# Shaping a nanobody against a Flavobacterium response regulatory domain

An arginine stands out on this binding site, its long, positively charged side chain rising from a helix beside methionine, isoleucines and a lysine. The target is a response regulatory domain-containing protein from Flavobacterium, and the binder is a nanobody. All structures and binding effects here come from computer prediction, not from experiment.

Target sequence: MPVRHVFIVDDDPIAVMIMKRLIAKSDFHPSPMPFENGLTVLNHLKGIYTPADQYVIFLDINMPVMNGWEFLDAITDFADTGNTIVFLVTSSTDEADRVRSEQYSLVARYLSKPVSVAALEELKGSVQ

Starting nanobody: EVQLVESGGGLVQAGGSLRLSCVASGIDISDRIMAWYRQPPGNERDWVATIGPDETLYADSVKGRFTVSRDNAKNTLYLQMNSLEPEDTATYYCWDFEDQIWGQGTLVTVSS

The two are predicted to dock like this:
């Protein structure tokens, strides 16, 4: 069976705590791995990436060092929609951000904070 | 119906200690994300600490002096406040993230 990796990418430790809680309550994954910005998760992903595994990434947009857009640009060169799915999770209400997200095939959903357990349960059904 | 009721506030000398309680009803607090906030007189409500299932986070101004804990059998959240300073004078509020419910607050006055 392929290994599924779930990453939480957000520089706000309270937001990470919230997402861990939601993932647990929805029974989405037993052991999500947190990262503080796009660079730390990019370096990790480059070290472990294999087409045989699955990757689900909950990604904030606004982060220091490497933001969510810069991360998306960086992984487009090697990550495939067949095994990698990004869910953007953001406080932004800017329609330009939503429109921009649609340009990335890896981005399956654009979610506004606060995210609900029901939303996570729906996403769980969309990742096999 | 969800309710949060804080208690344990009062007048204390600088350097002293107090323990605040937040008793919950209508919910089970065991694995909830909950927080303490405080509102100094004439000022905005400030974040103090947040407790989740696996970790607790503190504002820099209270680290090392304040400790959050919960007693699941009593469905109660605690704020232990040590080494109190006059700047800690505020109404302290308990908050539940999941139902977005505030308590009514308990006043802490720290005299010099």

Numbering runs sequentially along each chain, without an antibody scheme. The arginine is target R21, part of a helical face with P13, I14, M17, I18, L22 and K25. Target P114 and V115 lie in a nearby loop, followed by helical V117.

Initially, the binder's CDR1 loop meets target R21 through the D31 backbone, while I33 rests against target M17, I18 and R21. Framework W47 and CDR2 residues T50, E55 and L57 together cover target P13, I14 and M17. In CDR3, F97 touches target I18, and E98 forms salt bridges with target R21 and K25.

Every substitution is in the binder. Each variant is built from and compared with the parent, the best design up to that point.

## Variant 1: R32D, I33V

Q: What do an acid and a smaller side chain do in CDR1?

A: R32D with I33V is predicted to strengthen binding, and both carry forward. Binder R32 only grazes target R21, whereas D32 forms a salt bridge with it. V33 keeps isoleucine's contacts with target M17, I18 and R21. The new charge pair may help, though neither substitution is tested alone.

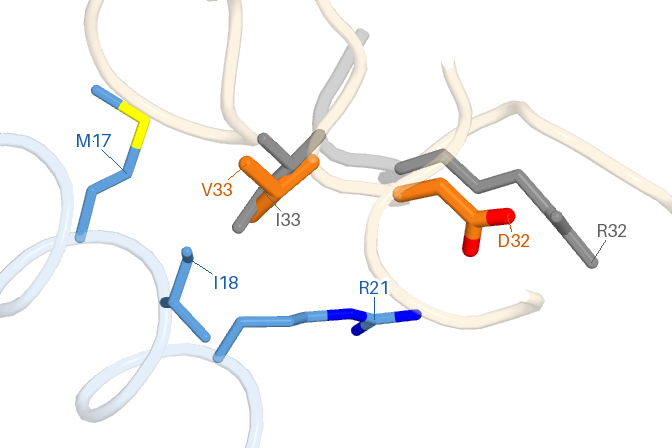
R32D and I33V beside target M17, I18 and R21, with old side chains gray, new ones orange and target residues blue. Throughout, dashed lines are the polar contacts of just the one model drawn; some don't hold up in repeat predictions, and the text doesn't count them.

## Variant 2: D32S, G52Y, E55G, L57I

Q: How does changing CDR1 and CDR2 together fare?

A: These four substitutions are predicted to weaken binding greatly, so the parent stays. No reliable pose emerges. Serine cannot keep the salt bridge to target R21, glycine removes the side chain resting on target M17, and tyrosine adds bulk nearby. Isoleucine also reshapes the residue covering target P13, I14 and M17. Any could contribute.

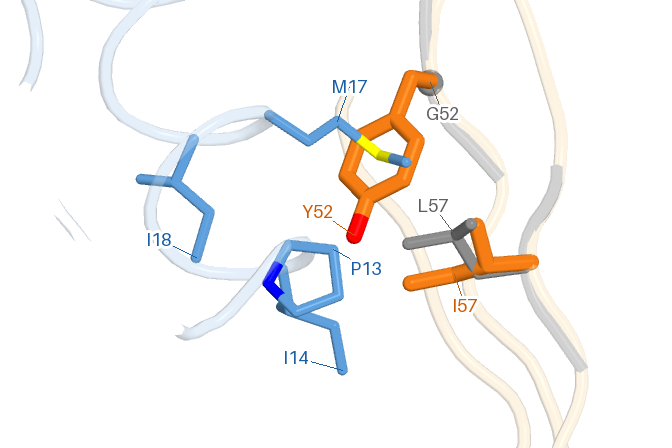
L57I and G52Y, laid onto the parent's pose, near target P13, I14, M17 and I18.

## Variant 3: G52R, E55D

Q: What follows from an arginine and a shorter acid in CDR2?

A: The pair is predicted to weaken binding sharply and is dropped. In the parent, binder G52 brushes target M17 and E55 lies against it. Arginine may crowd this spot and aspartate may fall short, but the variant has no dependable pose to confirm either.

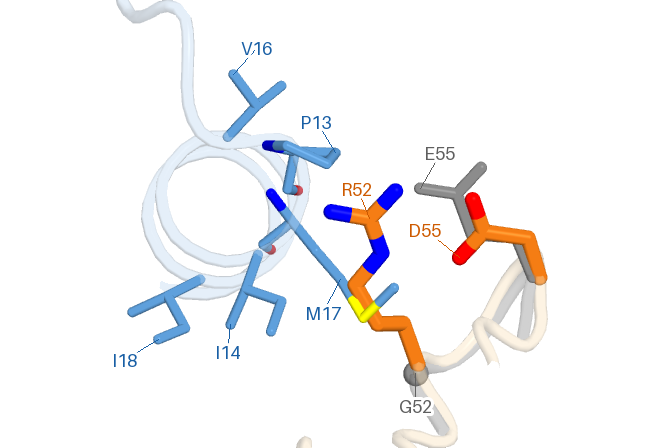
G52R and E55D, laid onto the parent's pose, near target P13, I14, V16, M17 and I18.

## Variant 4: V33I, L57M, F97M

Q: Can one set of hydrophobic residues replace another?

A: This set is predicted to weaken binding and is not kept. Binder positions 33 and 57 retain their partners, and P53 gains contact with target R21. However, M97 touches only target I18, where F97 also reaches I14. A flexible chain may fill this space less well than a ring.

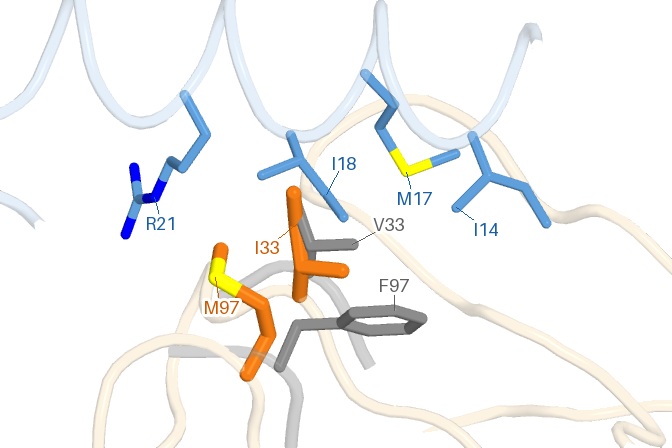
V33I and F97M with target I14, M17, I18 and R21.

## Variant 5: T50L, I51Y

Q: What happens when two CDR2 neighbours grow?

A: Predicted binding weakens greatly with T50L and I51Y, leaving the parent in place. Binder T50 sits against target I14, and I51 hardly reaches target M17. The larger replacements might distort CDR2, though their placement is too uncertain to tell.

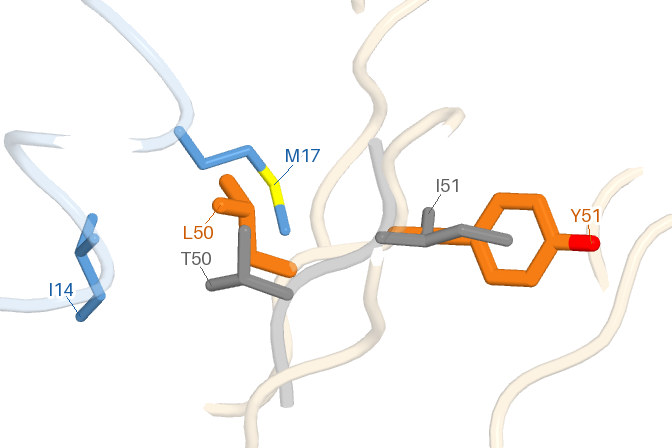
T50L and I51Y near target I14 and M17.

## Variant 6: V33E, E55V, Q100M

Q: How does redistributing charged and nonpolar residues play out?

A: The trio is predicted to weaken binding severely and is discarded. No convincing complex forms. Glutamate at binder position 33 brings charge to a contact with hydrophobic target M17 and I18, a plausible cost despite nearby R21. The other substitutions alter a contact with target M17 and a faint one with P114.

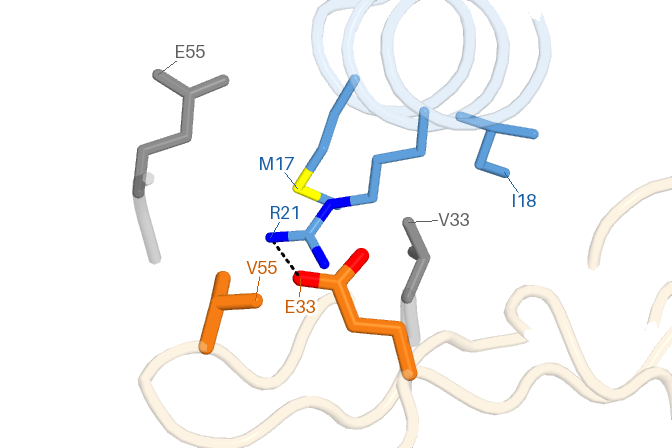
V33E and E55V near target M17, I18 and R21.

## Variant 7: D32Y, V33F

Q: What do two aromatic rings do in CDR1?

A: Together they are predicted to weaken binding markedly, and the parent stands. Tyrosine gives up the salt bridge to target R21, while phenylalanine may be too large for valine's place against target M17, I18 and R21. Without a trustworthy pose, both explanations remain tentative.

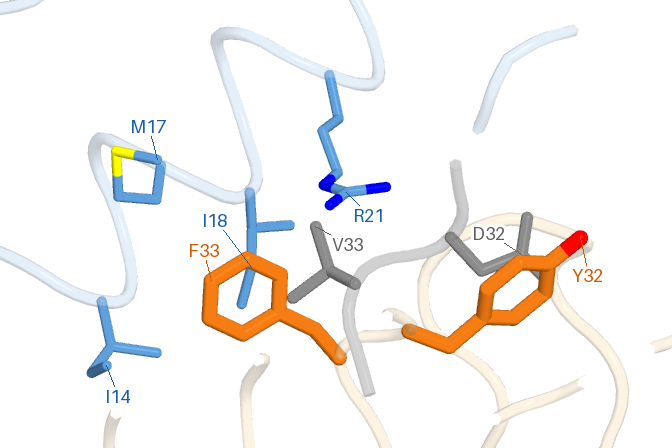
D32Y and V33F near target I14, M17, I18 and R21.

## Variant 8: D28S, V33I, I51S, F97Y

Q: What comes of two serines, an isoleucine and a tyrosine?

A: This combination is predicted to strengthen binding and becomes the parent. Binder F97 touches target I14 and I18. Y97 leaves I14 but contacts target I18, L22, P114 and V115, and hydrogen-bonds to the V115 backbone. Tyrosine's ring and hydroxyl seem suited to this junction of helix and loop, although four substitutions share the result.

Contacts at binder positions 28, 33 and 51 are unchanged. Binder D31 and P53 now rest on target R21, D32 switches its salt bridge to target K25, and E98 loses its bridge to R21.

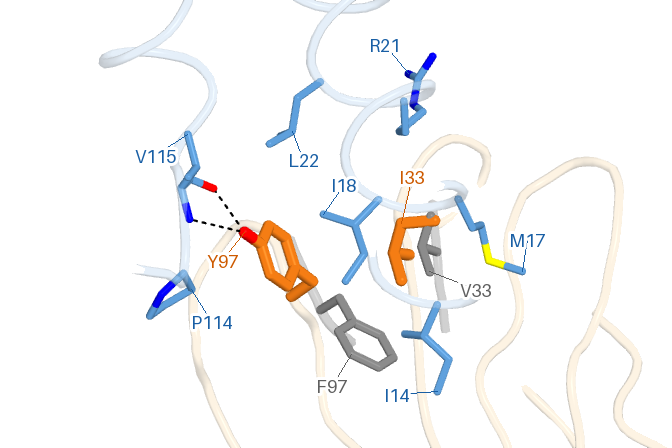
F97Y and V33I with target I14, M17, I18, R21, L22, P114 and V115.

## Variant 9: D31L, I33F, T56S

Q: How do two larger hydrophobic residues and a serine fare?

A: They are predicted to weaken binding substantially, and none is retained. The pose becomes unreliable. Leucine cannot make the salt bridge from binder D31 to target R21, and phenylalanine may again crowd target M17 and I18. Binder T56 only skims target M17, offering little to explain the loss.

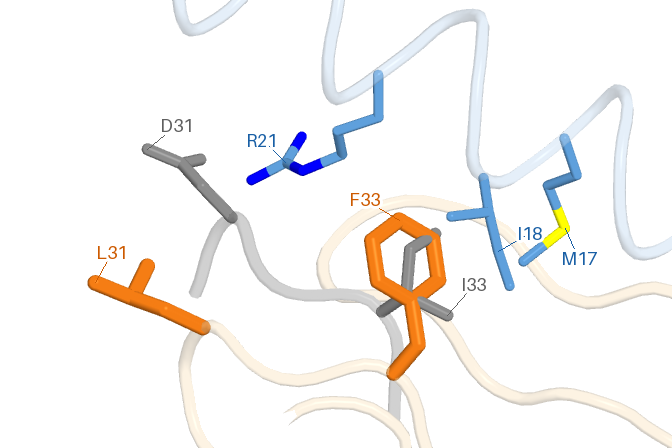
D31L and I33F near target M17, I18 and R21.

## Variant 10: E98D, Q100W

Q: What about a shorter acid and a large ring in CDR3?

A: Binding is predicted to weaken steeply with this pair, so it is set aside. Binder E98 lies along target K25 and pairs with its charge, while Q100 rests on target P114. Aspartate may lack the reach, or tryptophan the room, but no firm pose distinguishes these possibilities.

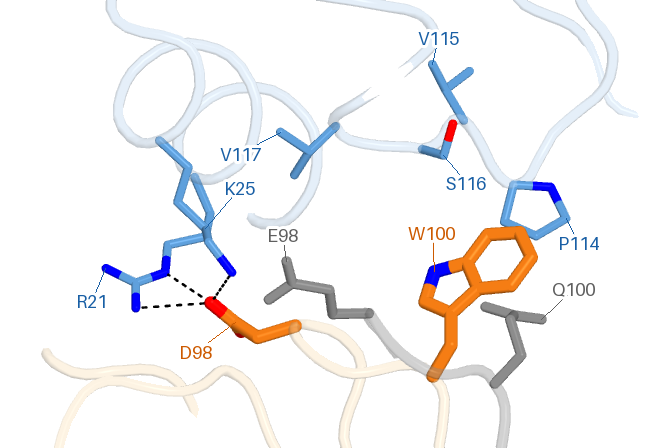
E98D and Q100W near target R21, K25, P114, V115, S116 and V117.

## Variant 11: I33L, L57D

Q: What results from an isomer swap and an added acid?

A: I33L with L57D is predicted to weaken binding greatly, and the parent remains. No credible pose is found. Aspartate replaces leucine against nonpolar target P13, I14 and M17, probably a poor setting for charge. Changed branching at binder position 33, beside target M17, I18 and R21, could also matter.

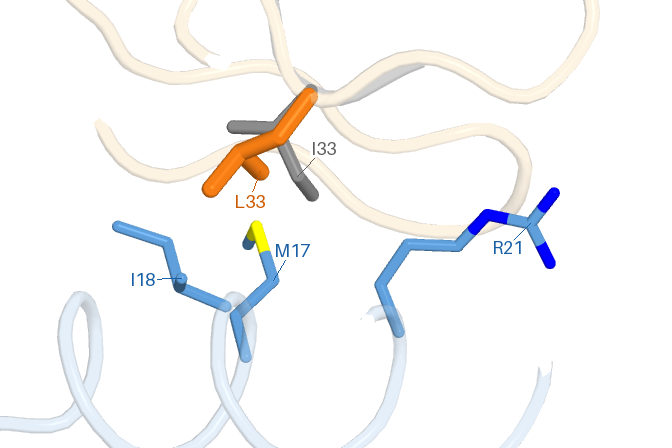
I33L, laid onto the parent's pose, near target M17, I18 and R21.

## Variant 12: T50Y, E98Y

Q: What does a tyrosine in each of CDR2 and CDR3 do?

A: The two are predicted to strengthen binding, giving a new parent. Binder Y50 keeps threonine's contact with target I14. Y98 gives up the salt bridge to target K25 but still lies against it and reaches target V117.

Elsewhere, binder D32 loses its bridge to target K25, D31 its packing on target R21, and I33 its contact with target M17. Broader ring surfaces may outweigh these losses.

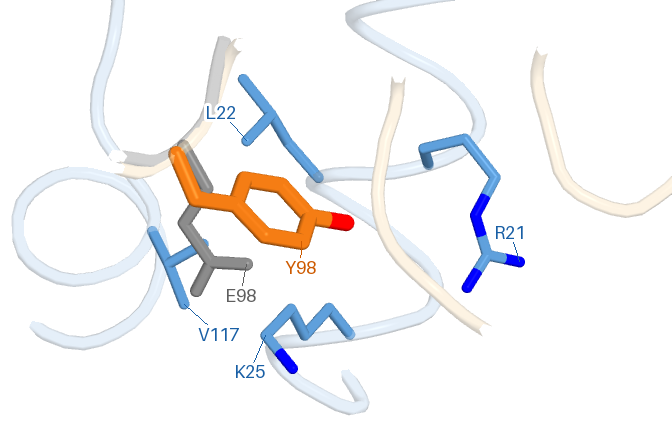
E98Y with target R21, L22, K25 and V117.

## Variant 13: Y50W, Y97S

Q: What if one tyrosine grows and another shrinks?

A: The exchange is predicted to weaken binding heavily and is not adopted. The nanobody takes a different pose, with W50 on target I18 instead of I14. S97 makes a backbone-to-backbone hydrogen bond with target V117, but tyrosine's contacts with target I18, L22, P114 and V115 vanish. That may remove an anchor.

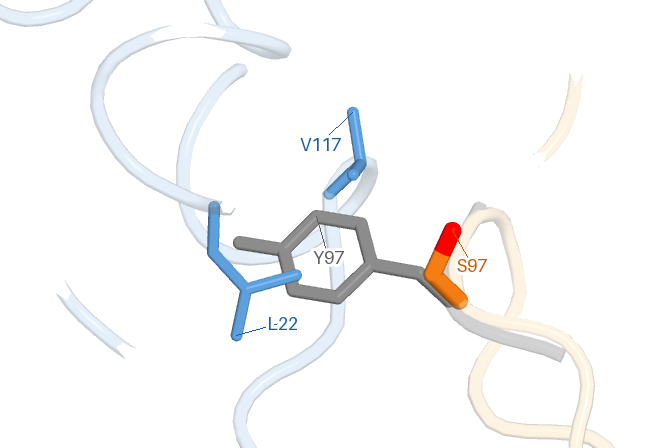
Y97S near target L22 and V117, with the parent laid onto the new pose.

## Variant 14: D32R, Y50T, Y98E

Q: What happens when three starting residues return?

A: These reversions are predicted to leave binding about the same, and the parent is kept. Binder D32 has no steady contact here, and R32 brings a like charge near target K25. E98 trades target V117 for a salt bridge with K25, T50 still touches target I14, and I33 regains target M17. Gains and losses may cancel.

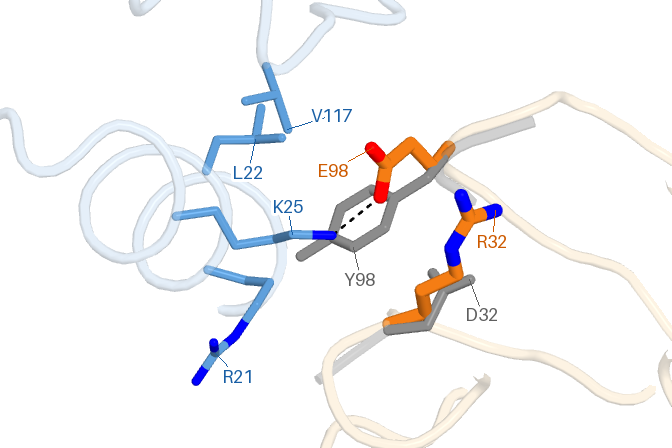
Y98E and D32R with target R21, L22, K25 and V117.

## Variant 15: I33V, Y50F, L57P, Y98V

Q: How do four nonpolar replacements fare?

A: A large weakening of binding is predicted, so none goes forward. The pose is uncertain. Proline could bend the binder's backbone where L57 covers target P13, I14 and M17, and valine offers target K25 and V117 less surface than Y98. Trimming binder positions 33 and 50 cannot be judged separately.

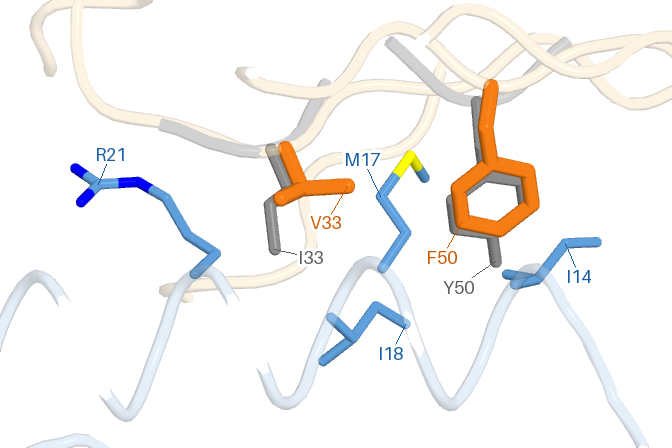
Y50F and I33V near target I14, M17, I18 and R21.

## Variant 16: G52P, L57A

Q: What do proline and alanine do in CDR2?

A: They are predicted to weaken binding greatly, and the parent holds. Binder A57 keeps only target I14, losing P13 and M17. P52 settles on target M17 and R21, while P53 loses R21. Binder Y50 gains target I18, and D54 forms a salt bridge with target R21. These additions apparently cannot offset lost leucine coverage or a stiffened loop.

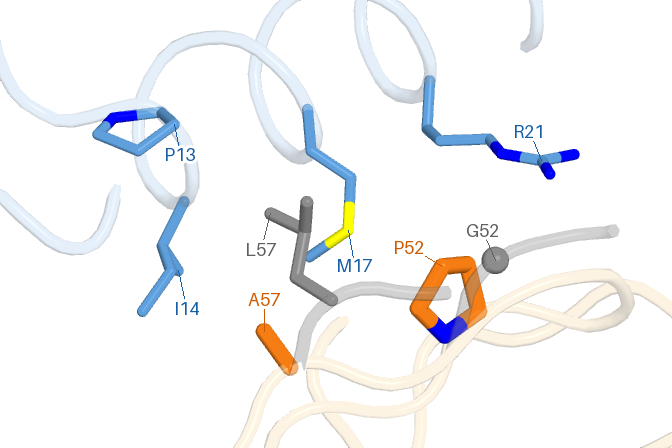
L57A and G52P with target P13, I14, M17 and R21.

## Variant 17: T56V, Y98E, D99E

Q: What follows from a valine and two glutamates?

A: This set is predicted to strengthen binding and carries forward. Binder E98 gives up tyrosine's contact with target V117 but lies along K25 and forms a salt bridge. D32 also pairs with target K25 again, and I33 regains target M17. Charge pairing may help, but contacts reveal no role for the other substitutions: position 56 still just grazes target M17, and 99 has no steady partner.

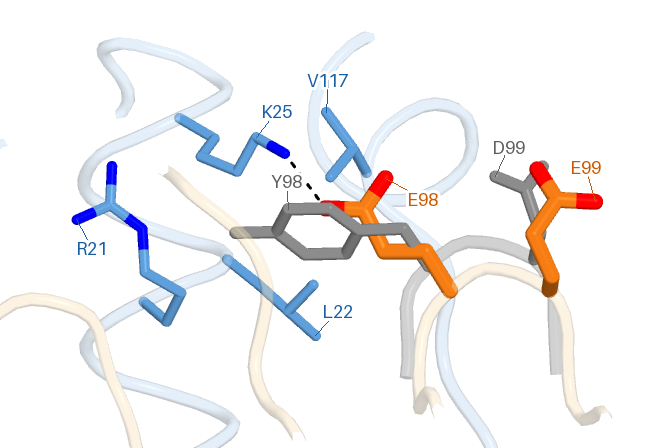
Y98E and D99E with target R21, L22, K25 and V117.

## Variant 18: D31Q, Y50I

Q: How do an amide and a branched side chain fare?

A: The pair is predicted to weaken binding sharply and is dropped. Binder D31 only brushes target R21 and K25, whereas Q31 hydrogen-bonds to R21, including through the backbone. I50 keeps target I14 and adds M17. These contacts do not explain the decline.

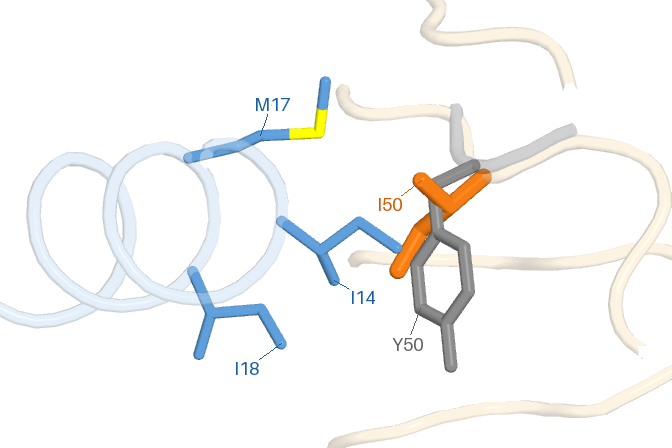
Y50I with target I14, M17 and I18.

## The final design

Variant 17 is the best overall, with a confidently modelled interface and much stronger predicted binding than the start. It carries D28S, R32D, T50Y, I51S, T56V, F97Y and D99E.

Final nanobody: EVQLVESGGGLVQAGGSLRLSCVASGISISDDIMAWYRQPPGNERDWVAYSGPDEVLYADSVKGRFTVSRDNAKNTLYLQMNSLEPEDTATYYCWDYEEQIWGQGTLVTVSS

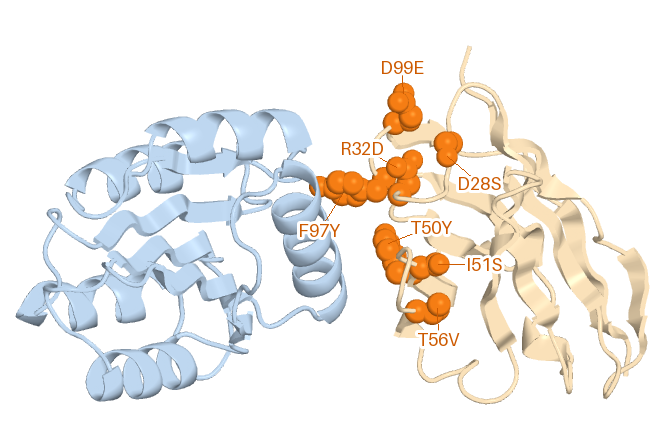
The final complex, with the target pale blue, the binder pale orange and side chains that differ from the start as orange spheres.

## What this target wants

Substitutions always come in groups here, so individual preferences are inferences. The predictions favor hydrophobic coverage of the target helix: isoleucine or valine at binder position 33 against M17, I18 and R21, leucine at 57 against P13, I14 and M17, and W47 with tyrosine or threonine at 50 against I14. Binder E55 rests on target M17, and P53 on R21.

Toward the target loop, they favor tyrosine at binder position 97, touching target I18, L22 and P114 and hydrogen-bonding to the V115 backbone, with binder Q100 against P114. Acids at binder positions 32 and 98 suit target K25, although arginine at 32 and tyrosine at 98 are tolerated in some combinations.

The predictions argue against phenylalanine or charge at binder position 33 and against replacing G52, E55, L57 or Y97. Extra contacts alone do not guarantee stronger predicted binding.